A binder for this site has to cover exposed hydrocarbon while also satisfying the polar groups around it. The target, an AlpA family phage regulatory protein from Pseudomonadota, presents a helix with leucines along one side, serine and threonine hydroxyls at its start, and positively charged side chains nearby. All structures here are computed, and every verdict on binding comes from a prediction of the interface, not a measurement.

The target sequence: MNSNCFKTIEQTSEIVSLSKSTILLWESQGRFPKAIRLSKKKRVWHSADIDQWVNLMHQSSQCFDGEEN

The starting design, a minibinder of 85 residues: SPAAEKAEALKLIARIDILANEAIDELVKEGKLTSEKAIAEMRAFFAGQVALFRRYVDEGEYEDVIEFAPDALQEIEELEKKYNQ

Backbone model:
């Protein structure tokens, strides 16, 4: 397995700096990547999905003067 | 027990609903929150949390509510701290 494939909700919360309840809410609203259910009680997110979401949020929140060509 | 877990879950959901609206109402009354758009967005955020956890109860996911509803309660406290500073 290359590069941390799965993150728990605790790990995901730390990475994206959102509370666990906000992650669950935004997931339910289509505003955060869907979790993979490993079991009824175990949610994980793919590292790649978290990274993509972070990159999208960074792009939408940042505009560099003279680089918005 | 399942019955005890359901009762605790419903209690937590009710606390989020009541406390969020009381906190927002107080901030509006005190003039600390004045944007109509911001007020609506805050109410919608916490209403969304309540709706999510009510859905969990409907699906029998009481332990998830007990585990995650405290995070929403803490967000209410953080809201109060942010605007009272």
């Amino acid at each position: 397995m290359n590069s941390n494939c799965f993150k728990t909700i605790e790990q995901t919360s730390e990475i994206v700096s959102l509370s666990k309840s906000t992650i669950l809410l935004w997931e339910s609203q289509g505003r955060f990547p869907k979790a993979i259910r490993l079991s009824k009680k175990k949610r994980v997110w793919h590292s790649a999905d978290i990274d993509q979401w972070v990159n999208l949020m960074h792009q939408s929140s940042q505009c560099f003067d003279g680089e918005e060509n | 027990s399942p019955a005890a877990e359901k009762a605790e879950a419903l209690k937590l959901i009710a606390r989020i609903d009541i406390l969020a609206n009381e906190a927002i109402d107080e901030l509006v009354k005190e003039g600390k929150l004045t944007s109509e758009k911001a007020i609506a967005e805050m109410r919608a955020f916490f209403a969304g949390q309540v709706a999510l956890f009510r859905r969990y109860v409907d699906e029998g996911e009481y332990e998830d509510v007990i585990e995650f509803a405290p995070d929403a309660l803490q967000e209410i406290e953080e809201l109060e701290k942010k605007y009272n500073q």

The binder docks through its second and third helices. Its Phe45, Gln49, Leu52 and Phe68 cover the patch around target Leu24 and Leu25. Its Asp71 and Glu75 meet the stretch from target Ser19 to Thr22, while its Glu61, Glu63 and Asp64 pair with target Lys40, Lys41 and Arg43. Each variant changes the working design, meaning the best binder so far.

The first variant combines E61D and E75T, and comes out about level in the prediction. Shortening binder loop residue 61 gives up the salt bridge to target Lys40, and Thr75 loses the glutamate's hydrogen bonds to target Ser19, Ser21 and Thr22. These contacts seem dispensable in this setting. The starting sequence remains the working design.

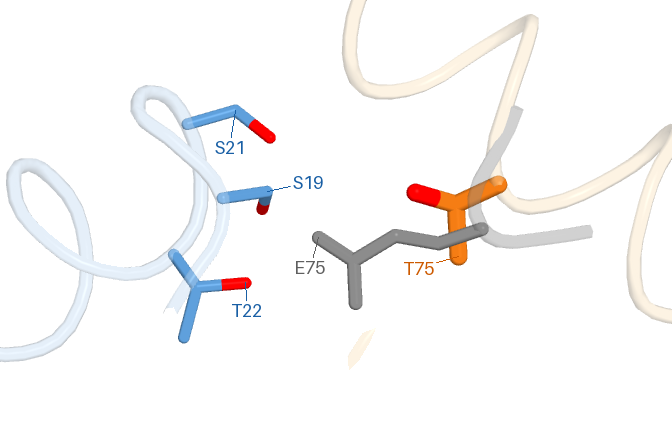
E75T beside target Ser19, Ser21 and Thr22, with the old side chain in gray, the new one in orange and target residues in blue. These views use one predicted model apiece and draw its polar contacts as dashes; the discussion ignores those that don't recur across predictions.

L52G, D71S and E75L together are predicted to impair binding severely. The model cannot place this variant reliably, so only the old contacts offer clues. Glycine removes the side chain that covered target Leu24 and Leu25, while the other changes remove both carboxylates that hydrogen-bonded to the start of that target helix.

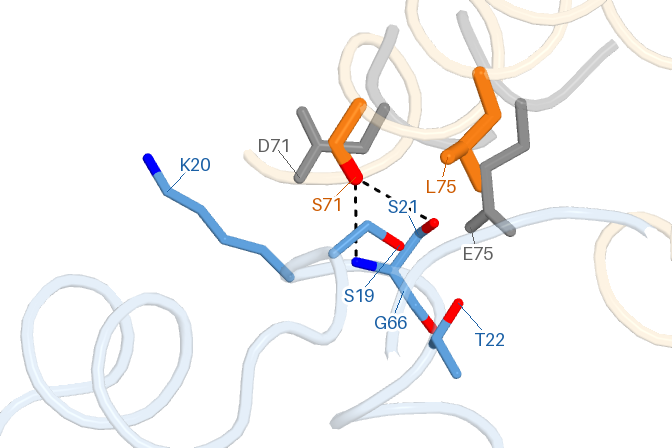
D71S and E75L with target Ser19, Lys20, Ser21, Thr22 and Gly66.

With F45W, L52V and E63Q, the design is far less likely to bind, by the model, and its docking is uncertain. Tryptophan adds bulk where phenylalanine lay against target Thr22 and Leu25, valine shortens the reach toward the target leucines, and glutamine lacks the charge that paired with target Lys41. Any of these could be responsible.

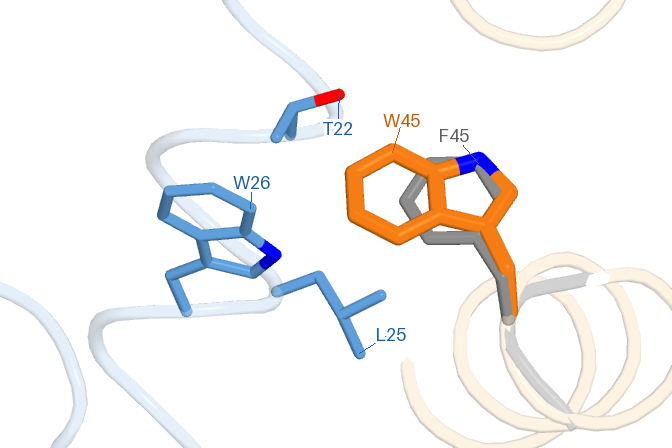
F45W, laid onto the earlier design's pose, near target Thr22, Leu25 and Trp26.

E63R and E67S, both in the third helix, come out behind in the prediction. Serine removes an acid that sat close to target Glu10, but arginine replaces the salt bridge to target Lys41 with a meeting of positive charges. The new repulsion plausibly outweighs the relief.

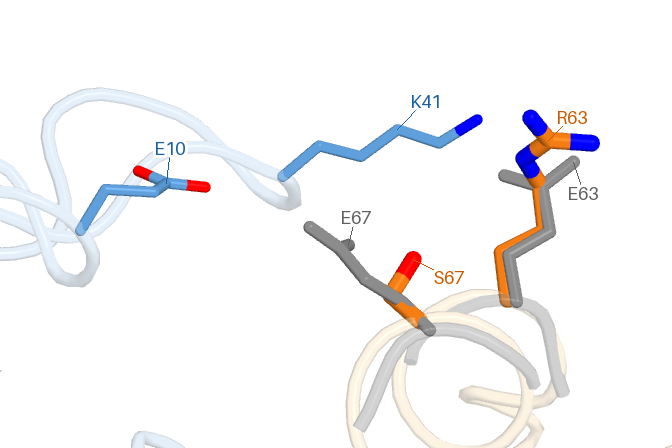
E63R and E67S with target Glu10 and Lys41.

Pairing F45I with G48V puts the design far behind in the prediction, with no dependable bound structure. Binder Phe45 had rested on target Thr22 and Leu25, and Gly48 only grazed that leucine. Two beta-branched residues a turn apart may crowd this spot or weaken the binder's second helix.

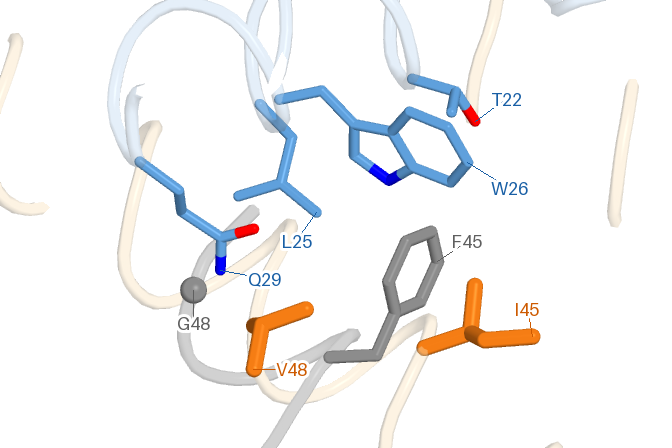
F45I and G48V near target Thr22, Leu25, Trp26 and Gln29.

Y56H with E67K is predicted to impair binding greatly. Histidine may be too short to keep the tyrosine's hydrogen bond to target Arg43. Lysine would seem a better neighbor for target Glu10 than glutamate, but the model offers no trustworthy placement, and the old contacts do not explain so large a drop.

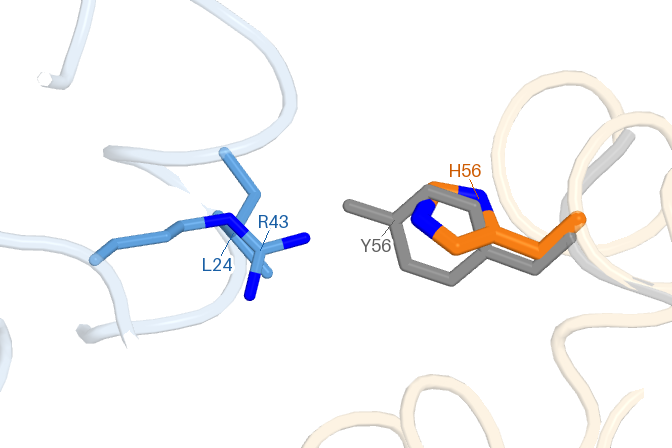
Y56H beside target Leu24 and Arg43.

Q49T and D64E are predicted to improve binding. Binder Asp64 paired only with target Arg43, whereas glutamate, one methylene longer, reaches target Arg37 as well. Thr49 gives up most of the glutamine's packing on target Ser21 and Leu25. Elsewhere, binder Asp71 gains hydrogen bonds to target Ser19 and Ser21, while binder Ala72 loses its backbone bond to the latter. The added salt bridge is an appealing explanation, though neither change is tested alone. Both enter the working design.

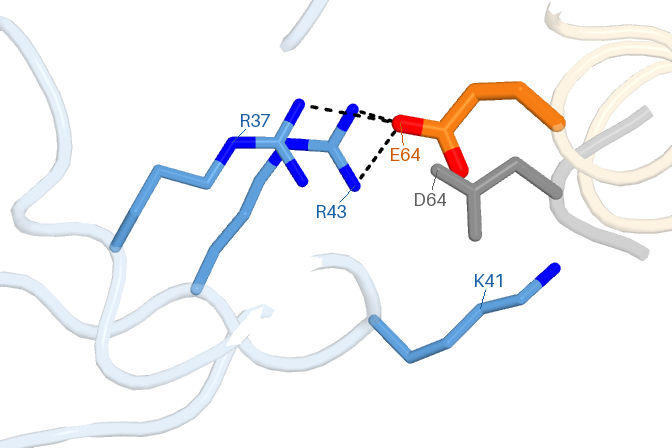
D64E among target Arg37, Lys41 and Arg43.

A variant carrying F45M, E63D and E75D comes out ahead in the prediction. Binder Glu75 had been bonding to target Ser19 and Thr22, and the shorter Asp75 bonds to Ser19 and Ser21. Asp63 keeps the salt bridge to target Lys41, and Met45 only brushes target Thr22 and Leu25. A better fit to the serine hydroxyls may offset the lighter packing. All three changes are carried forward.

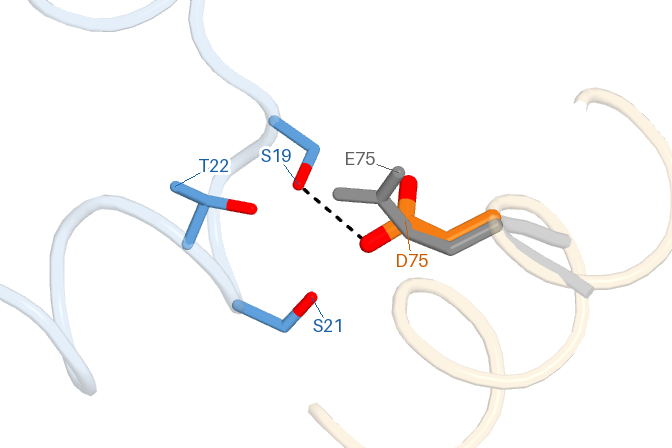
E75D with target Ser19, Ser21 and Thr22.

M45I, L52F and E61D make binding much less likely, by the model, which settles on no clear arrangement. Binder Met45 and Glu61 had only marginal contacts, but Leu52 sat against target Leu24, where a rigid ring may not fit. Isoleucine at 45 is also suspect, having appeared in an earlier steep loss.

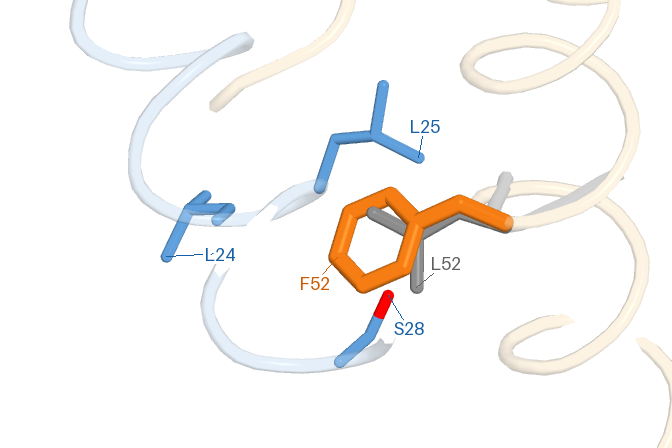
L52F near target Leu24, Leu25 and Ser28.

E64R, F68L and A72G fall far behind in the prediction and leave the docking unresolved. Arginine brings a positive charge to the position that paired with target Arg37 and Arg43, so repulsion is a likely contributor. Leucine also replaces the ring that covered target Ile9, Lys20 and Leu24, and glycine may loosen the binder's third helix.

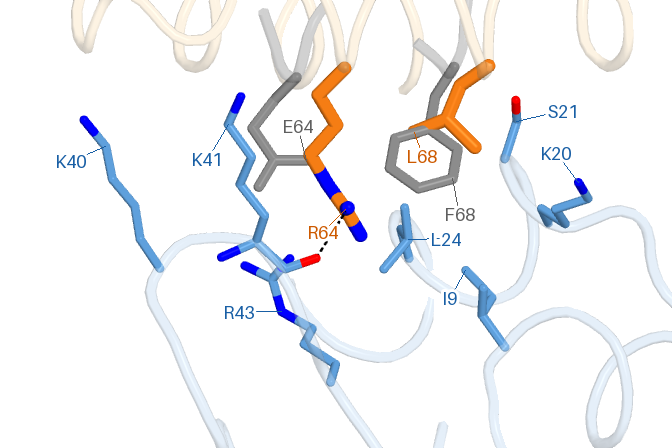
F68L and E64R with target Ile9, Lys20, Ser21, Leu24, Lys40, Lys41 and Arg43.

Combining G48A, D63E and D75T is predicted to impair binding sharply. Binder Ala48 now packs against target Leu25 and Glu63 still pairs with target Lys41, but Thr75 loses the hydrogen bonds to target Ser19 and Ser21. That is the visible loss, yet threonine here was tolerated in the first variant. Either the working design now relies more on this acid, or another change, perhaps the added methyl at 48, costs more than its contacts suggest.

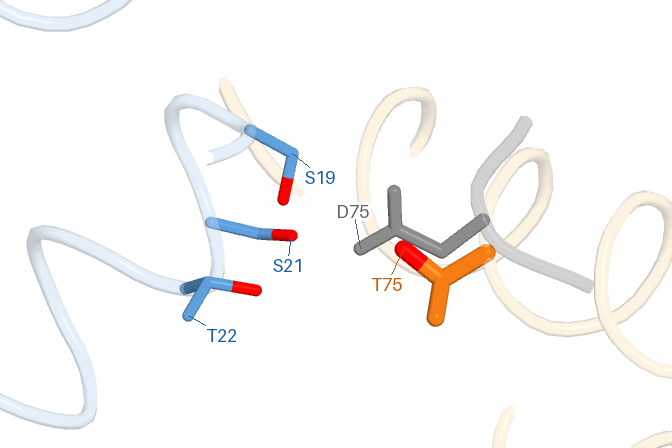
D75T beside target Ser19, Ser21 and Thr22.

The model rates a variant with L52V, D71Y and D75L far less likely to bind, and cannot position it with confidence. The two binder aspartates had hydrogen-bonded along target Ser19, Lys20 and Ser21, a snug polar site that bulky tyrosine and nonpolar leucine probably suit poorly. Valine may also fall short of target Leu24.

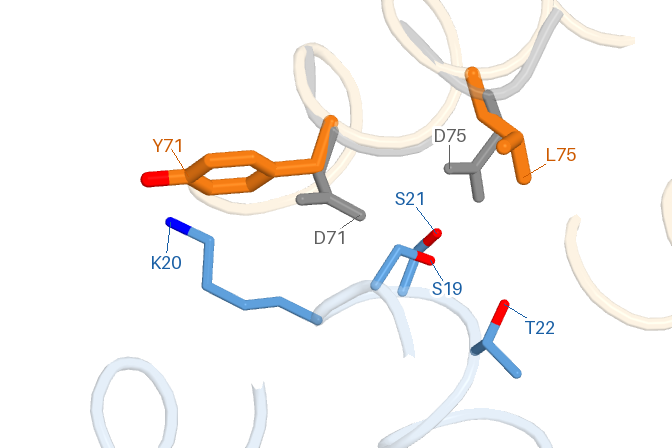
D71Y and D75L, laid onto the earlier design's pose, with target Ser19, Lys20, Ser21 and Thr22.

G48E, Y56Q and E61M come out far behind in the prediction. Binder Glu48 gains packing on target Leu25 and a hydrogen bond to target Gln29. Gln56 loses the tyrosine's faint contact with target Leu24 and Arg43, and residue 61 shifts from grazing target Lys40 to grazing Arg37. These contacts do not explain the result, a reminder that added interactions need not mean a better design.

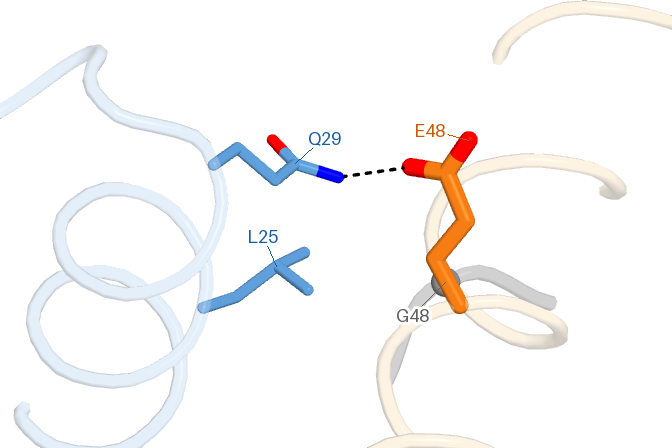
G48E with target Leu25 and Gln29.

With N21T, M45H and Y56W, the design is more likely to bind, by the model. Binder His45 settles against target Thr22 and Leu25, which methionine only skimmed, and Trp56 makes firmer contact with target Leu24 than tyrosine did. Binder Glu61 also regains its salt bridge to target Lys40. Position 21, in the binder's first helix, has no lasting target contact before or after. The two rings plausibly cover the leucine patch better, although their effects cannot be separated. All three changes join the working design.

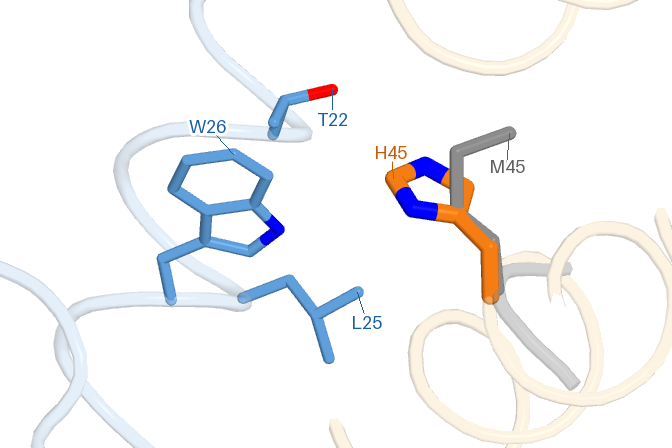
M45H near target Thr22, Leu25 and Trp26.

E41Q, H45L and E61P are predicted to impair binding. Leu45 holds on to target Thr22 but loses Leu25, which binder Leu52 picks up. Proline removes the loop's salt bridges to target Lys40 and Lys41, while binder residue 41 makes no consistent contact in either form. Losing the ring, the charge or some loop flexibility could each contribute.

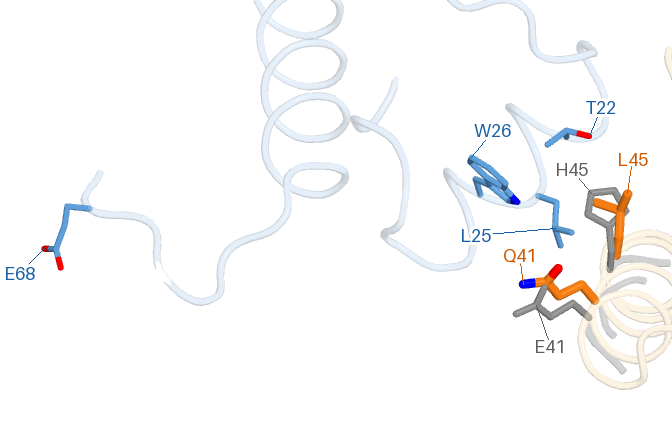
H45L and E41Q with target Thr22, Leu25, Trp26 and Glu68.

R55T together with D71L lands far behind in the prediction. Binder Arg55 had only a glancing contact with target Ser28, so suspicion falls on position 71. The aspartate bonded to target Ser19 and Ser21 and to the backbone of Lys20 and Ser21, a natural role for a carboxylate at the start of a helix, where amide groups are exposed. Leucine keeps only the packing on target Lys20. Binder Phe68 also slips off target Ile9 and Lys20, and binder Asp75 loses its bond to target Ser21.

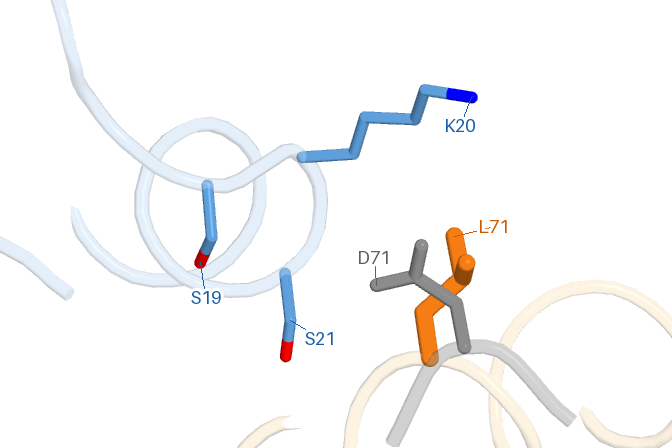
D71L beside target Ser19, Lys20 and Ser21.

E61I and F68V leave the design less likely to bind, by the model. Isoleucine cannot form the salt bridges to target Lys40 and Lys41. Val68 touches target Ser21 and Leu24 but no longer covers Ile9 and Lys20, suggesting that it is too small to span this surface. Binder Glu67 also ends up near the like charge of target Glu10.

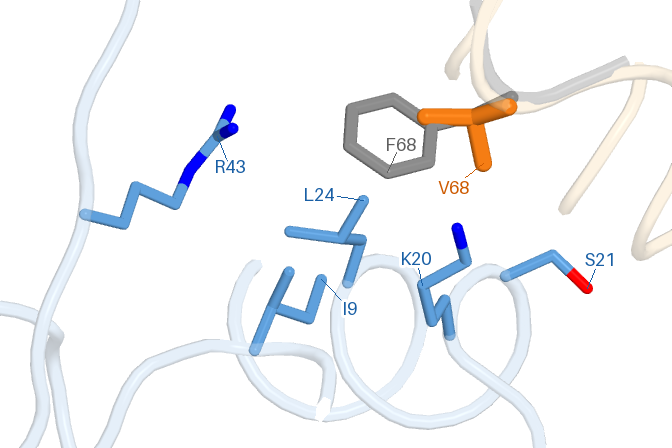
F68V among target Ile9, Lys20, Ser21, Leu24 and Arg43.

K37M, E64L and F68L come out behind in the prediction. Binder Leu64 forfeits the salt bridges to target Arg37 and Arg43, and Leu68 keeps target Lys20 and Leu24 but misses Ile9. Binder Met37 loses the lysine's slight contact with target Glu67 and Glu68, and the bridge from binder Glu61 to target Lys40 also goes. Weaker charge pairing and thinner packing may share the blame.

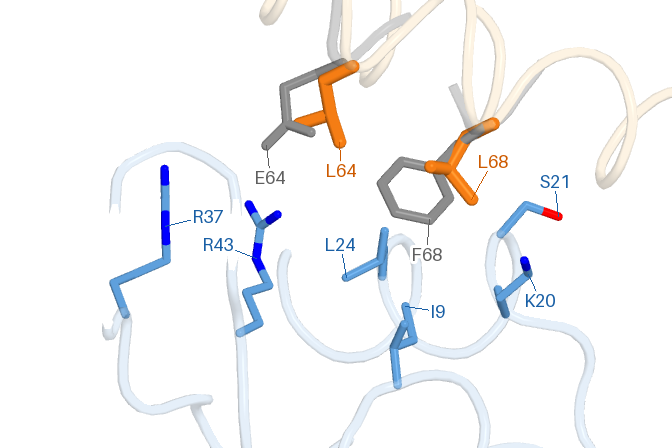
F68L and E64L with target Ile9, Lys20, Ser21, Leu24, Arg37 and Arg43.

The best design overall carries N21T, F45H, Q49T, Y56W, E63D, D64E and E75D, and comes out far ahead of the start in the prediction, with a confidently modelled interface.

Its sequence: SPAAEKAEALKLIARIDILATEAIDELVKEGKLTSEKAIAEMRAHFAGTVALFRRWVDEGEYDEVIEFAPDALQDIEELEKKYNQ

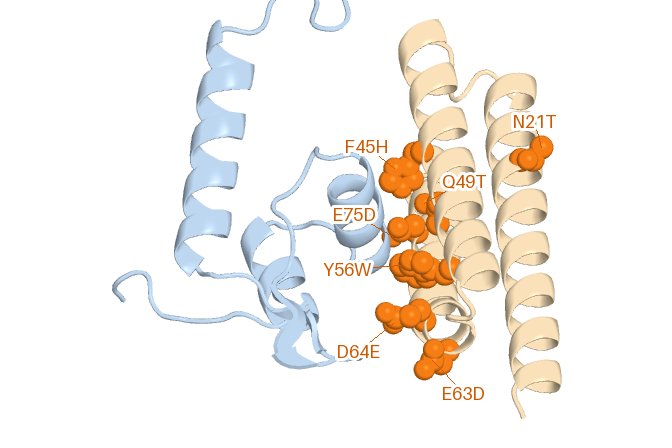
The whole final complex, with the target in pale blue, the binder in pale orange and side chains that differ from the start as orange spheres.

The predictions favor a binder that matches three neighboring surfaces. At the start of the target helix, from Ser19 to Ser21, they favor short carboxylates at binder positions 71 and 75. Every variant that replaces Asp71 falls far behind, while the evidence at 75 is mixed. Over the hydrophobic patch of target Ile9, Leu24 and Leu25, they favor the binder's rings His45, Trp56 and Phe68 around Leu52. Facing target Arg37, Lys40, Lys41 and Arg43, they favor acids at binder positions 61, 63 and 64, with glutamate at 64 long enough to reach both arginines.

Because the changes come in groups, the warnings are inferences too. The predictions argue against positive charge at binder positions 63 and 64, nonpolar replacements for the interface acids, smaller side chains at 68, isoleucine at 45, and any of the tried replacements for Leu52 or Gly48, even those that add contacts.